Substitutions in a minibinder against a HEAT repeat protein

The target was a HEAT repeat domain-containing protein from Nitrospirota. Its site was a helical surface where a hydrophobic patch of leucines and an isoleucine lay alongside histidines, a tyrosine and several charged side chains.

Target sequence: MKRFQDMETFTDEDVEAAIVRNEPDELHLVPLIVALASSDRSFAETVCIRLVSHLDGKVRGNAVTSLGHLARRFRILDSALVRPVIERALLDPDEYVRASAKSAADEIHQFLHWDIAGHIYG

Starting binder, 66 residues: PPTIKSVLRLIVRATEAAERDPEIAERYIERFREALEKAPVSSFQRAALESDAEELERRIRRLARR

The two are predicted to dock like this:
Amino acid sequence: MKRFQDMETFTDEDVEAAIVRNEPDELHLVPLIVALASSDRSFAETVCIRLVSHLDGKVRGNAVTSLGHLARRFRILDSALVRPVIERALLDPDEYVRASAKSAADEIHQFLHWDIAGHIYG
Amino acid sequence: PPTIKSVLRLIVRATEAAERDPEIAERYIERFREALEKAPVSSFQRAALESDAEELERRIRRLARR
């Protein structure tokens, strides 16, 4: 009857296990996969928010990019949780994270019409 | 066939390279598109990932502005 996606399937347990293993070469892909494949926005948003403070810049940056993808996909995010995260990421010492934050701010502006403090559009 | 993880690794590598080595970034984008064409993703997922590559290419061109 129903086939939800052709992308490699992750269960909630697979996501939690990857977070517990905490190996950046694996973990940095998790927020991207979850944002693109999960049918549960709240779960996906929570995973991304948990990872935006990670020590590894690719994990942090990909989590930030993924919040932009969630905006595109679901057209709603928790403003109180997400705005401060994007604002902080725009000032991150890691260049990868700053680029991710600019992309996410553009996506969030396009799909949710939020103006993120500290970002110059265009 | 390419896995979603392998597709995602390619766009991440392209993103990493964009500012410092745009030619390497463009090669990773090309490999990303080849892999994405064969990958078992939904039409929505494909469109979103193609949009990411297009945005990255625009960023590369802005960074290369003379």

All structures and binding effects described here came from model predictions, and experiments might show something different.

The starting binder used two helices. On helix 1, K5, L8 and R9 covered the target's L29, L32 and I33, while V12, T15 and E16 gathered around its Y96. Helix 3 lay against the target's L36, H69, R72 and R73. Each candidate was made by a substitution in the running best, initially this starting binder.

1. D52E was predicted to bind far more weakly than the starting binder. D52, on helix 3, had hydrogen-bonded to the target's H69 while lying near the like charge of its E107. Glutamate keeps the charge but reaches one carbon further, which may have spoiled that fit. The candidate could not be placed reliably on the target.

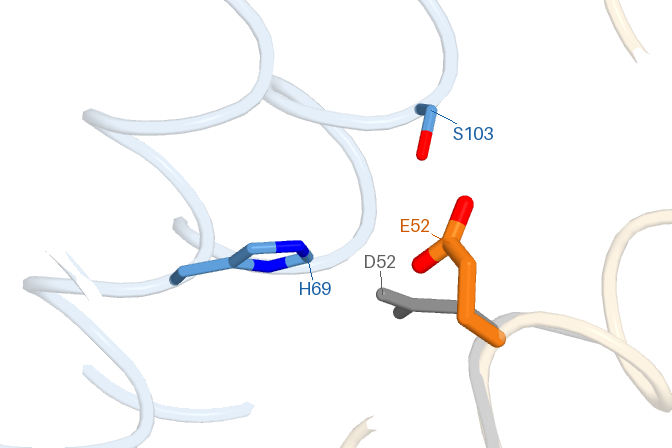
D52E overlaid on the earlier pose, with the old side chain gray, the new one orange and the target's H69 and S103 blue. These views use one predicted model apiece and draw its polar contacts as dashes; the text follows the consensus of the predictions, so the two can differ.

2. R13E was predicted to be tolerated, with binding about unchanged. Neither side chain made a persistent contact from this helix 1 position, which probably explains why even a charge reversal mattered so little. The starting binder remained the running best.

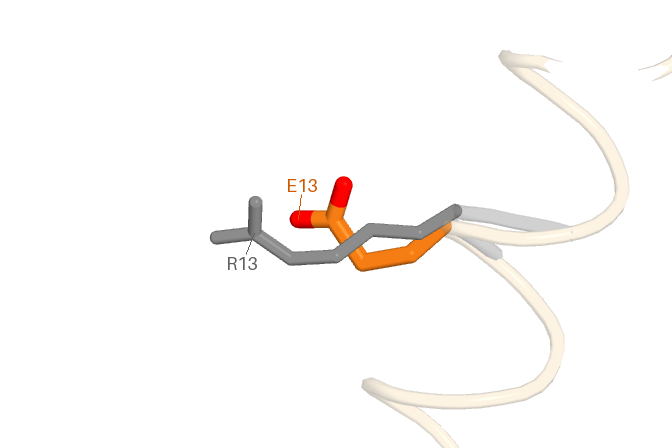
R13E, with no target residue near enough to be drawn.

3. L49M was predicted to impair binding severely and was dropped. On helix 3, L49 had rested against the target's L36. Methionine is also hydrophobic, but it is longer, unbranched and more flexible. No dependable complex emerged, suggesting that this contact needed leucine's shape as well as its nonpolar surface.

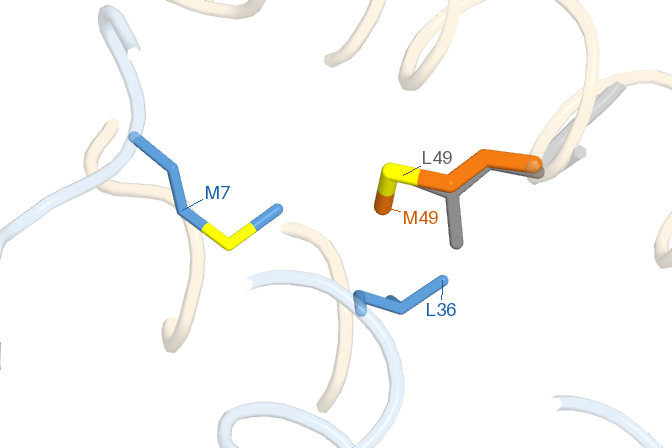
L49M superposed on the earlier pose, beside the target's M7 and L36.

4. With K5I, the binder was predicted to bind much more weakly, so lysine stayed. K5 had lain against the target's L29 from helix 1, presumably using the hydrocarbon part of its side chain. The shorter, β-branched isoleucine may have been unable to follow that path, although its binding mode was too uncertain to tell.

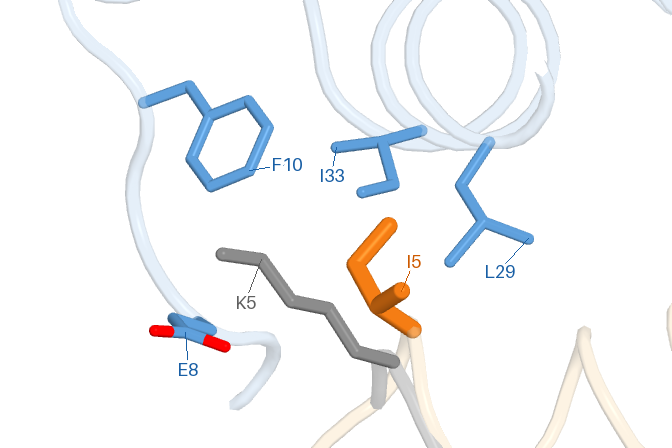
K5I on the earlier pose, with the target's E8, F10, L29 and I33.

5. E16L was predicted to be highly damaging and was not kept. E16, on helix 1, had formed a salt bridge with the target's K58 and packed against both K58 and Y96. Leucine offers nonpolar surface but cannot pair with a charge, a plausible reason why the candidate had no well-defined position on the target.

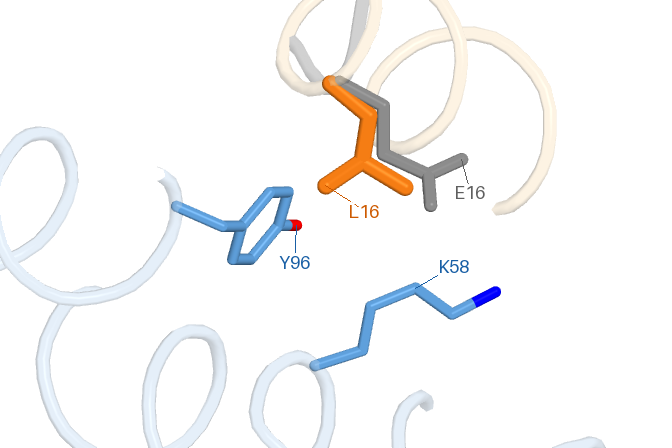
E16L overlaid on the earlier pose, near the target's K58 and Y96.

6. R9L was predicted to weaken binding greatly, and arginine was retained. R9, on helix 1, had leaned on the target's L29, seemingly a natural partner for leucine, yet the new complex could not be modelled with confidence. Arginine's reach, or its charge near the target's D25, may have mattered; the packing contact alone did not explain the loss.

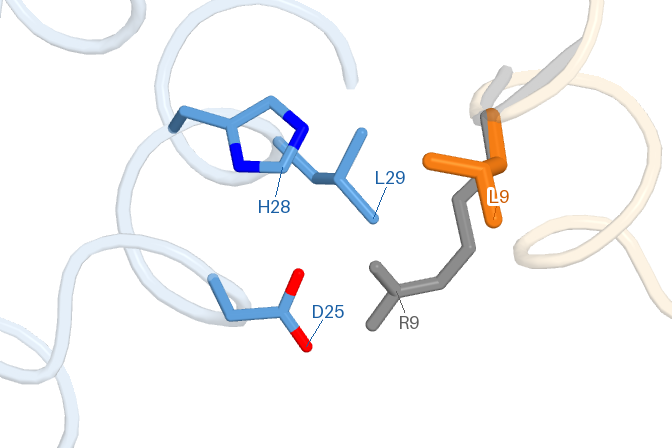
R9L on the earlier pose, with the target's D25, H28 and L29.

7. The Q45E candidate was predicted to bind far more weakly and was set aside. Q45, on helix 3, had hydrogen-bonded to the backbone of the target's L36. Glutamate has nearly the same shape but lacks the amide donor, so it probably lost that bond while bringing a charge to a hydrophobic patch. Its own contacts could not be established.

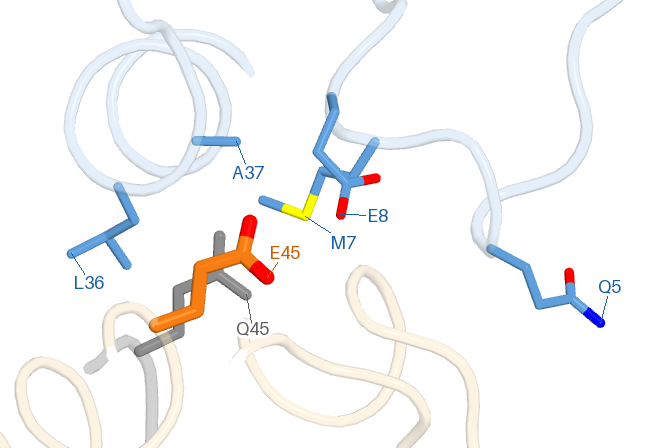
Q45E among the target's Q5, M7, E8, L36 and A37.

8. S51D was predicted to improve binding. S51, on helix 3, had hydrogen-bonded to the target's R72. The aspartate only grazed that arginine, but the binder's neighbouring D52 gained a salt bridge to it. The benefit may therefore have been partly indirect, with added negative charge favoring R72 beside this stretch of helix. This candidate became the running best.

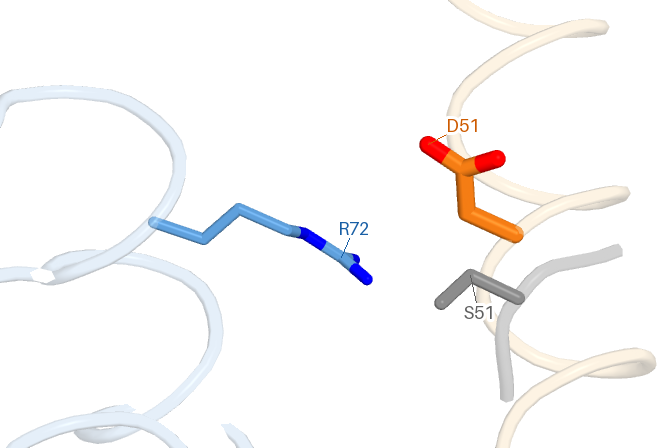
S51D beside the target's R72.

9. E16Y, made on the S51D background, was predicted to impair binding heavily and was discarded. Tyrosine could in principle pack with the target's Y96, as the glutamate had, but it could not replace the salt bridge to the target's K58. No reliable arrangement was found, again pointing to a need for the charge.

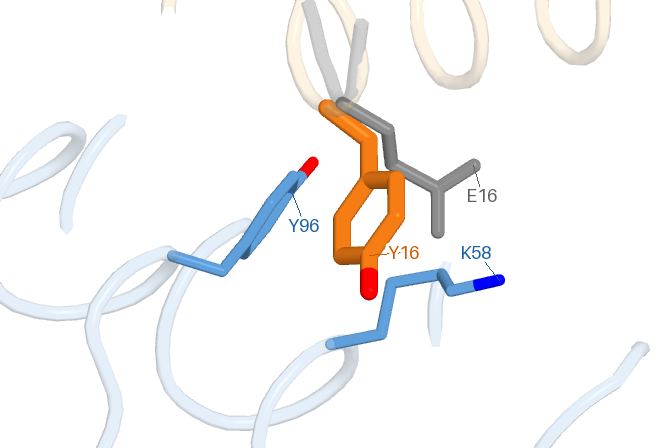
E16Y superposed on the earlier pose, with the target's K58 and Y96.

10. K5Y was predicted to bind much more weakly than the running best, which stood. K5 had packed against the target's L29 and I33, whereas tyrosine met its E8 and T9. The binder shifted, and its Q45 lost packing against the target's L36. Together with K5I, this suggested that the slender, flexible, charged lysine suited the position better than a bulkier neutral group.

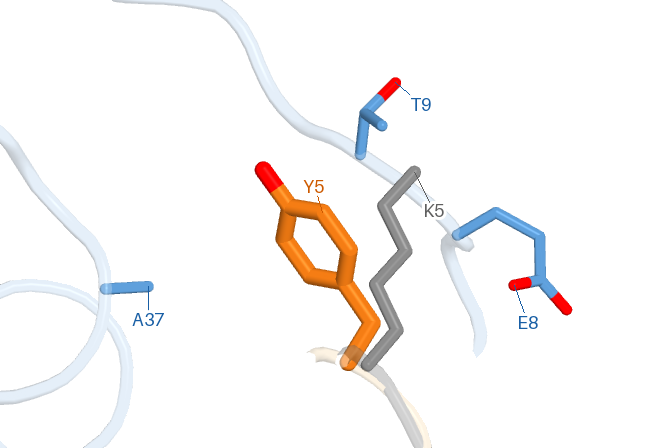
K5Y with the old binder laid onto the new pose, near the target's E8, T9 and A37.

11. L49S was predicted to be very damaging and was not carried forward. Small, polar serine would remove most of the surface that had met the target's L36, and the binder's placement became uncertain. Since methionine had also fared badly, a closely fitting hydrophobic side chain seemed necessary here.

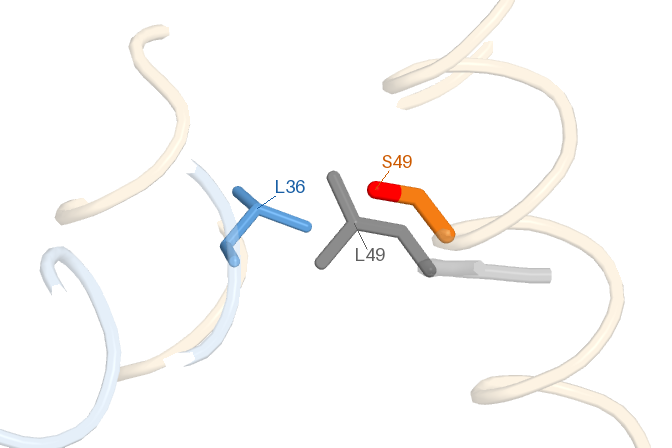
L49S on the earlier pose, next to the target's L36.

12. D52E, now in the presence of D51, was predicted to bind far more weakly. In this background D52 had formed the salt bridge with the target's R72, and the glutamate version gave no trustworthy complex. Losses in both backgrounds implied that side-chain length mattered even with the charge preserved, and aspartate stayed.

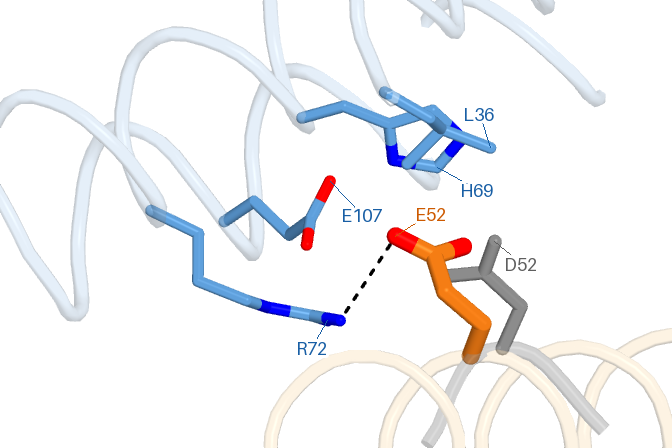
D52E with the target's L36, H69, R72 and E107.

13. A48T was predicted to be advantageous. Alanine, on helix 3, had scarcely reached the target's L36 and R72; threonine packed against both and against its H69, apparently filling spare room with its added methyl and hydroxyl groups. Elsewhere, the binder's F44 gained packing with the target's R72, as did the binder's E55 with the target's S103, while D52 lost its salt bridge to R72. The closer fit seemed to outweigh that loss, and A48T/S51D became the running best.

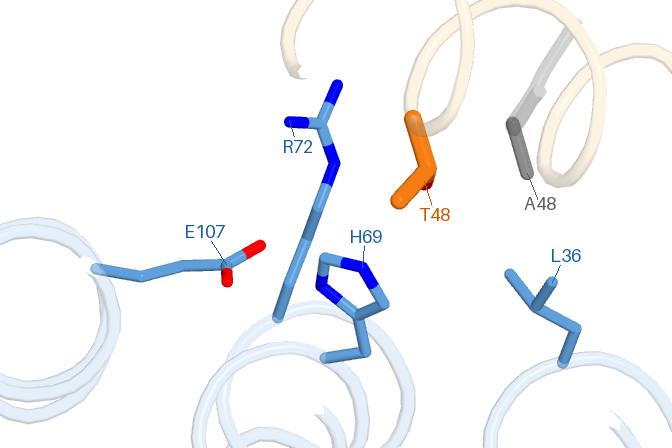
A48T among the target's L36, H69, R72 and E107.

14. E16W was predicted to impair binding greatly relative to A48T/S51D and was dropped. The glutamate had still been paired with the target's K58 and resting on its Y96. Tryptophan removed the charge and added a large ring, and the model gave it no convincing binding mode.

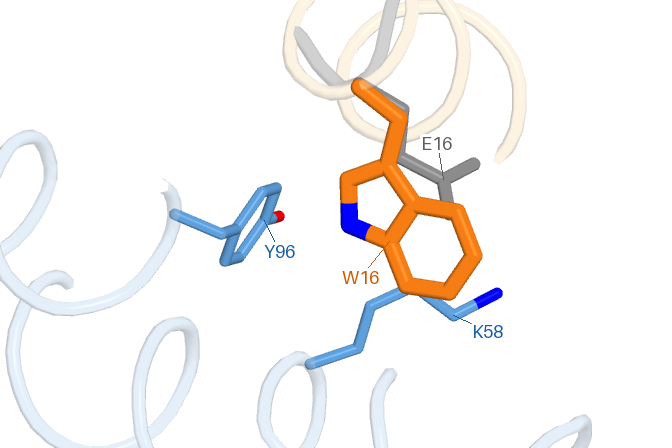
E16W overlaid on the earlier pose, beside the target's K58 and Y96.

15. With E16I, the binder was predicted to bind far more weakly, leaving the running best unchanged. Its position on the target was again unresolved. Two aliphatic and two aromatic replacements had now behaved alike, and the simplest shared explanation was loss of the salt bridge to the target's K58.

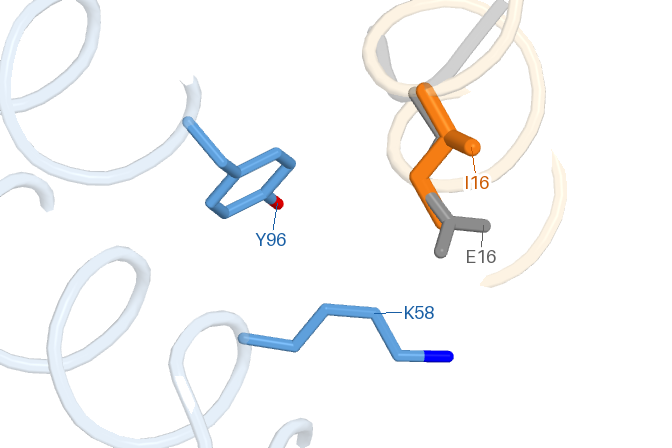
E16I on the earlier pose, with the target's K58 and Y96.

16. V12T was predicted to leave binding about the same, so valine was kept. On helix 1, V12 had touched the target's H28. The similarly shaped threonine preserved that contact, packed against the target's Y96 and hydrogen-bonded to its N62. The cost of taking a hydroxyl out of water may have cancelled the value of these additions.

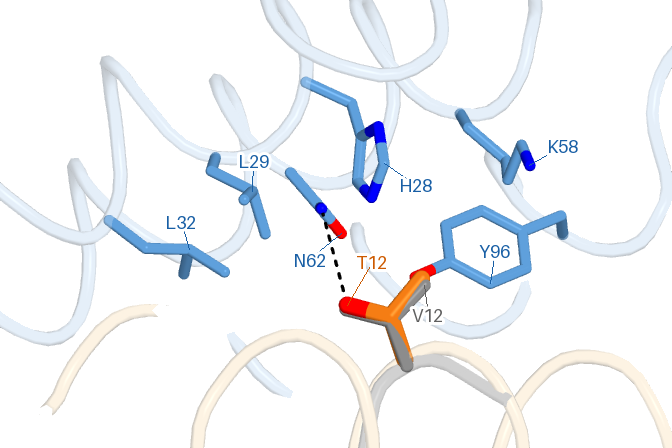
V12T surrounded by the target's H28, L29, L32, K58, N62 and Y96.

17. R9K was predicted to be tolerated, without a gain, and was not adopted. Lysine lay against the target's L29 just as arginine had. Set beside R9L, this suggested that the position wanted a long, positively charged side chain, with no special need for the guanidinium group.

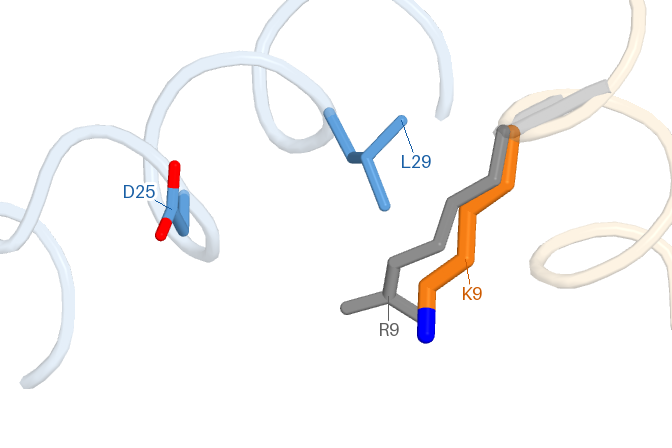
R9K near the target's D25 and L29.

18. The T15G candidate was predicted to bind about as tightly as the running best and did not replace it. T15, on helix 1, had packed against the target's Y96, which glycine hardly reached, while the binder's R59 gained contact with the target's A99. Either the threonine contributed little or the new contact made up for it.

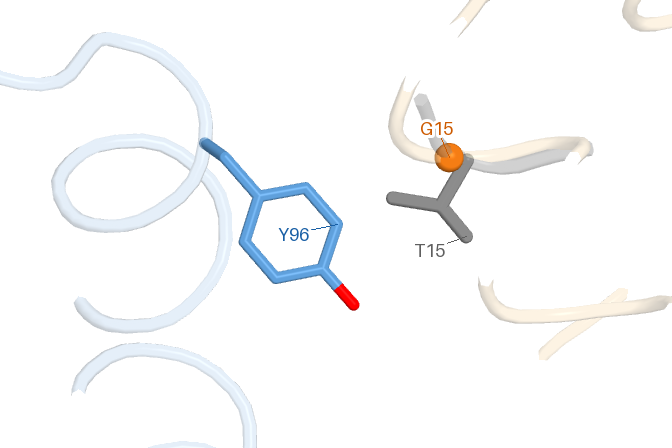
T15G beside the target's Y96.

19. F44Y was predicted to be neutral for binding, and phenylalanine stayed. From helix 3, both rings lay against the target's R72 and R73, and tyrosine added hydrogen bonds to their backbone. Those bonds may simply have replaced ones to water, leaving ring packing as the main contribution.

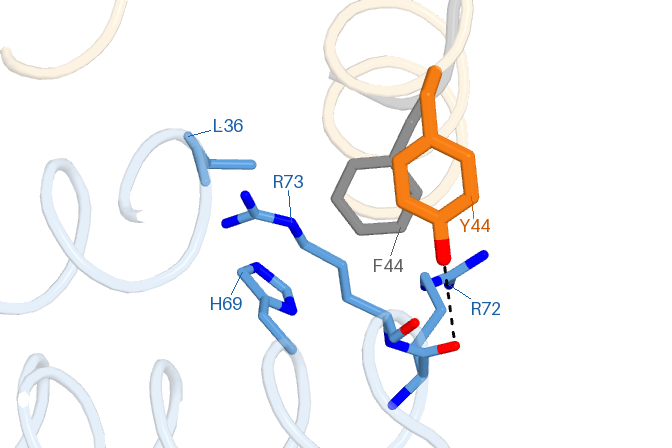
F44Y with the target's L36, H69, R72 and R73.

The best design overall was A48T/S51D, which was predicted to bind far more tightly than the starting binder and had a confidently modelled interface. In that complex, the binder's D51 held the salt bridge to the target's R72, and D52 hydrogen-bonded to the target's H69. Further along helix 3, E55 hydrogen-bonded to the target's S103 and R59 paired with its E95.

Final sequence: PPTIKSVLRLIVRATEAAERDPEIAERYIERFREALEKAPVSSFQRATLEDDAEELERRIRRLARR

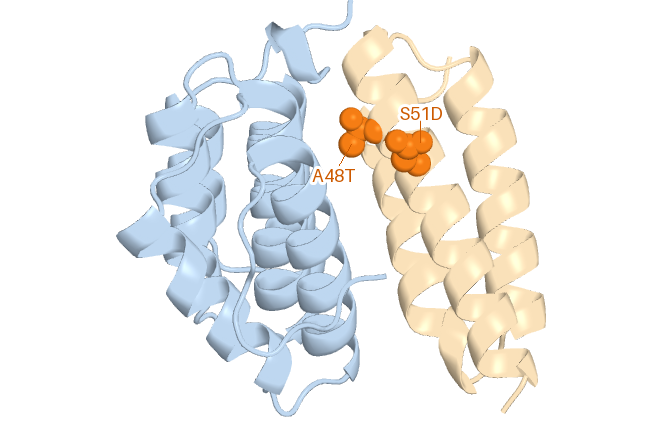
The whole final complex, with the target pale blue, the binder pale orange and the substituted side chains T48 and D51 as orange spheres.

For this target, the predictions favored closely fitted packing flanked by specific polar contacts. On binder helix 1, that meant glutamate at 16 to pair with the target's K58, lysine at 5, and arginine or lysine at 9, the last two positions lying over the target's L29 and I33. On helix 3, it meant glutamine at 45 and leucine at 49 against the target's L36, threonine filling the space at 48, and aspartates at 51 and 52 facing the target's R72 and H69. Either phenylalanine or tyrosine served at binder position 44, and positions 12, 13 and 15 accepted the one substitution tried at each.

The predictions argued against trading the charged residues at binder positions 5, 9 and 16 for hydrophobic ones, putting an acid at 45, reshaping the leucine at 49 or lengthening the aspartate at 52. Extra hydrogen bonds at 12 and 44 brought no predicted gain, whereas a modest increase in bulk at 48 and a negative charge beside the target's R72 did.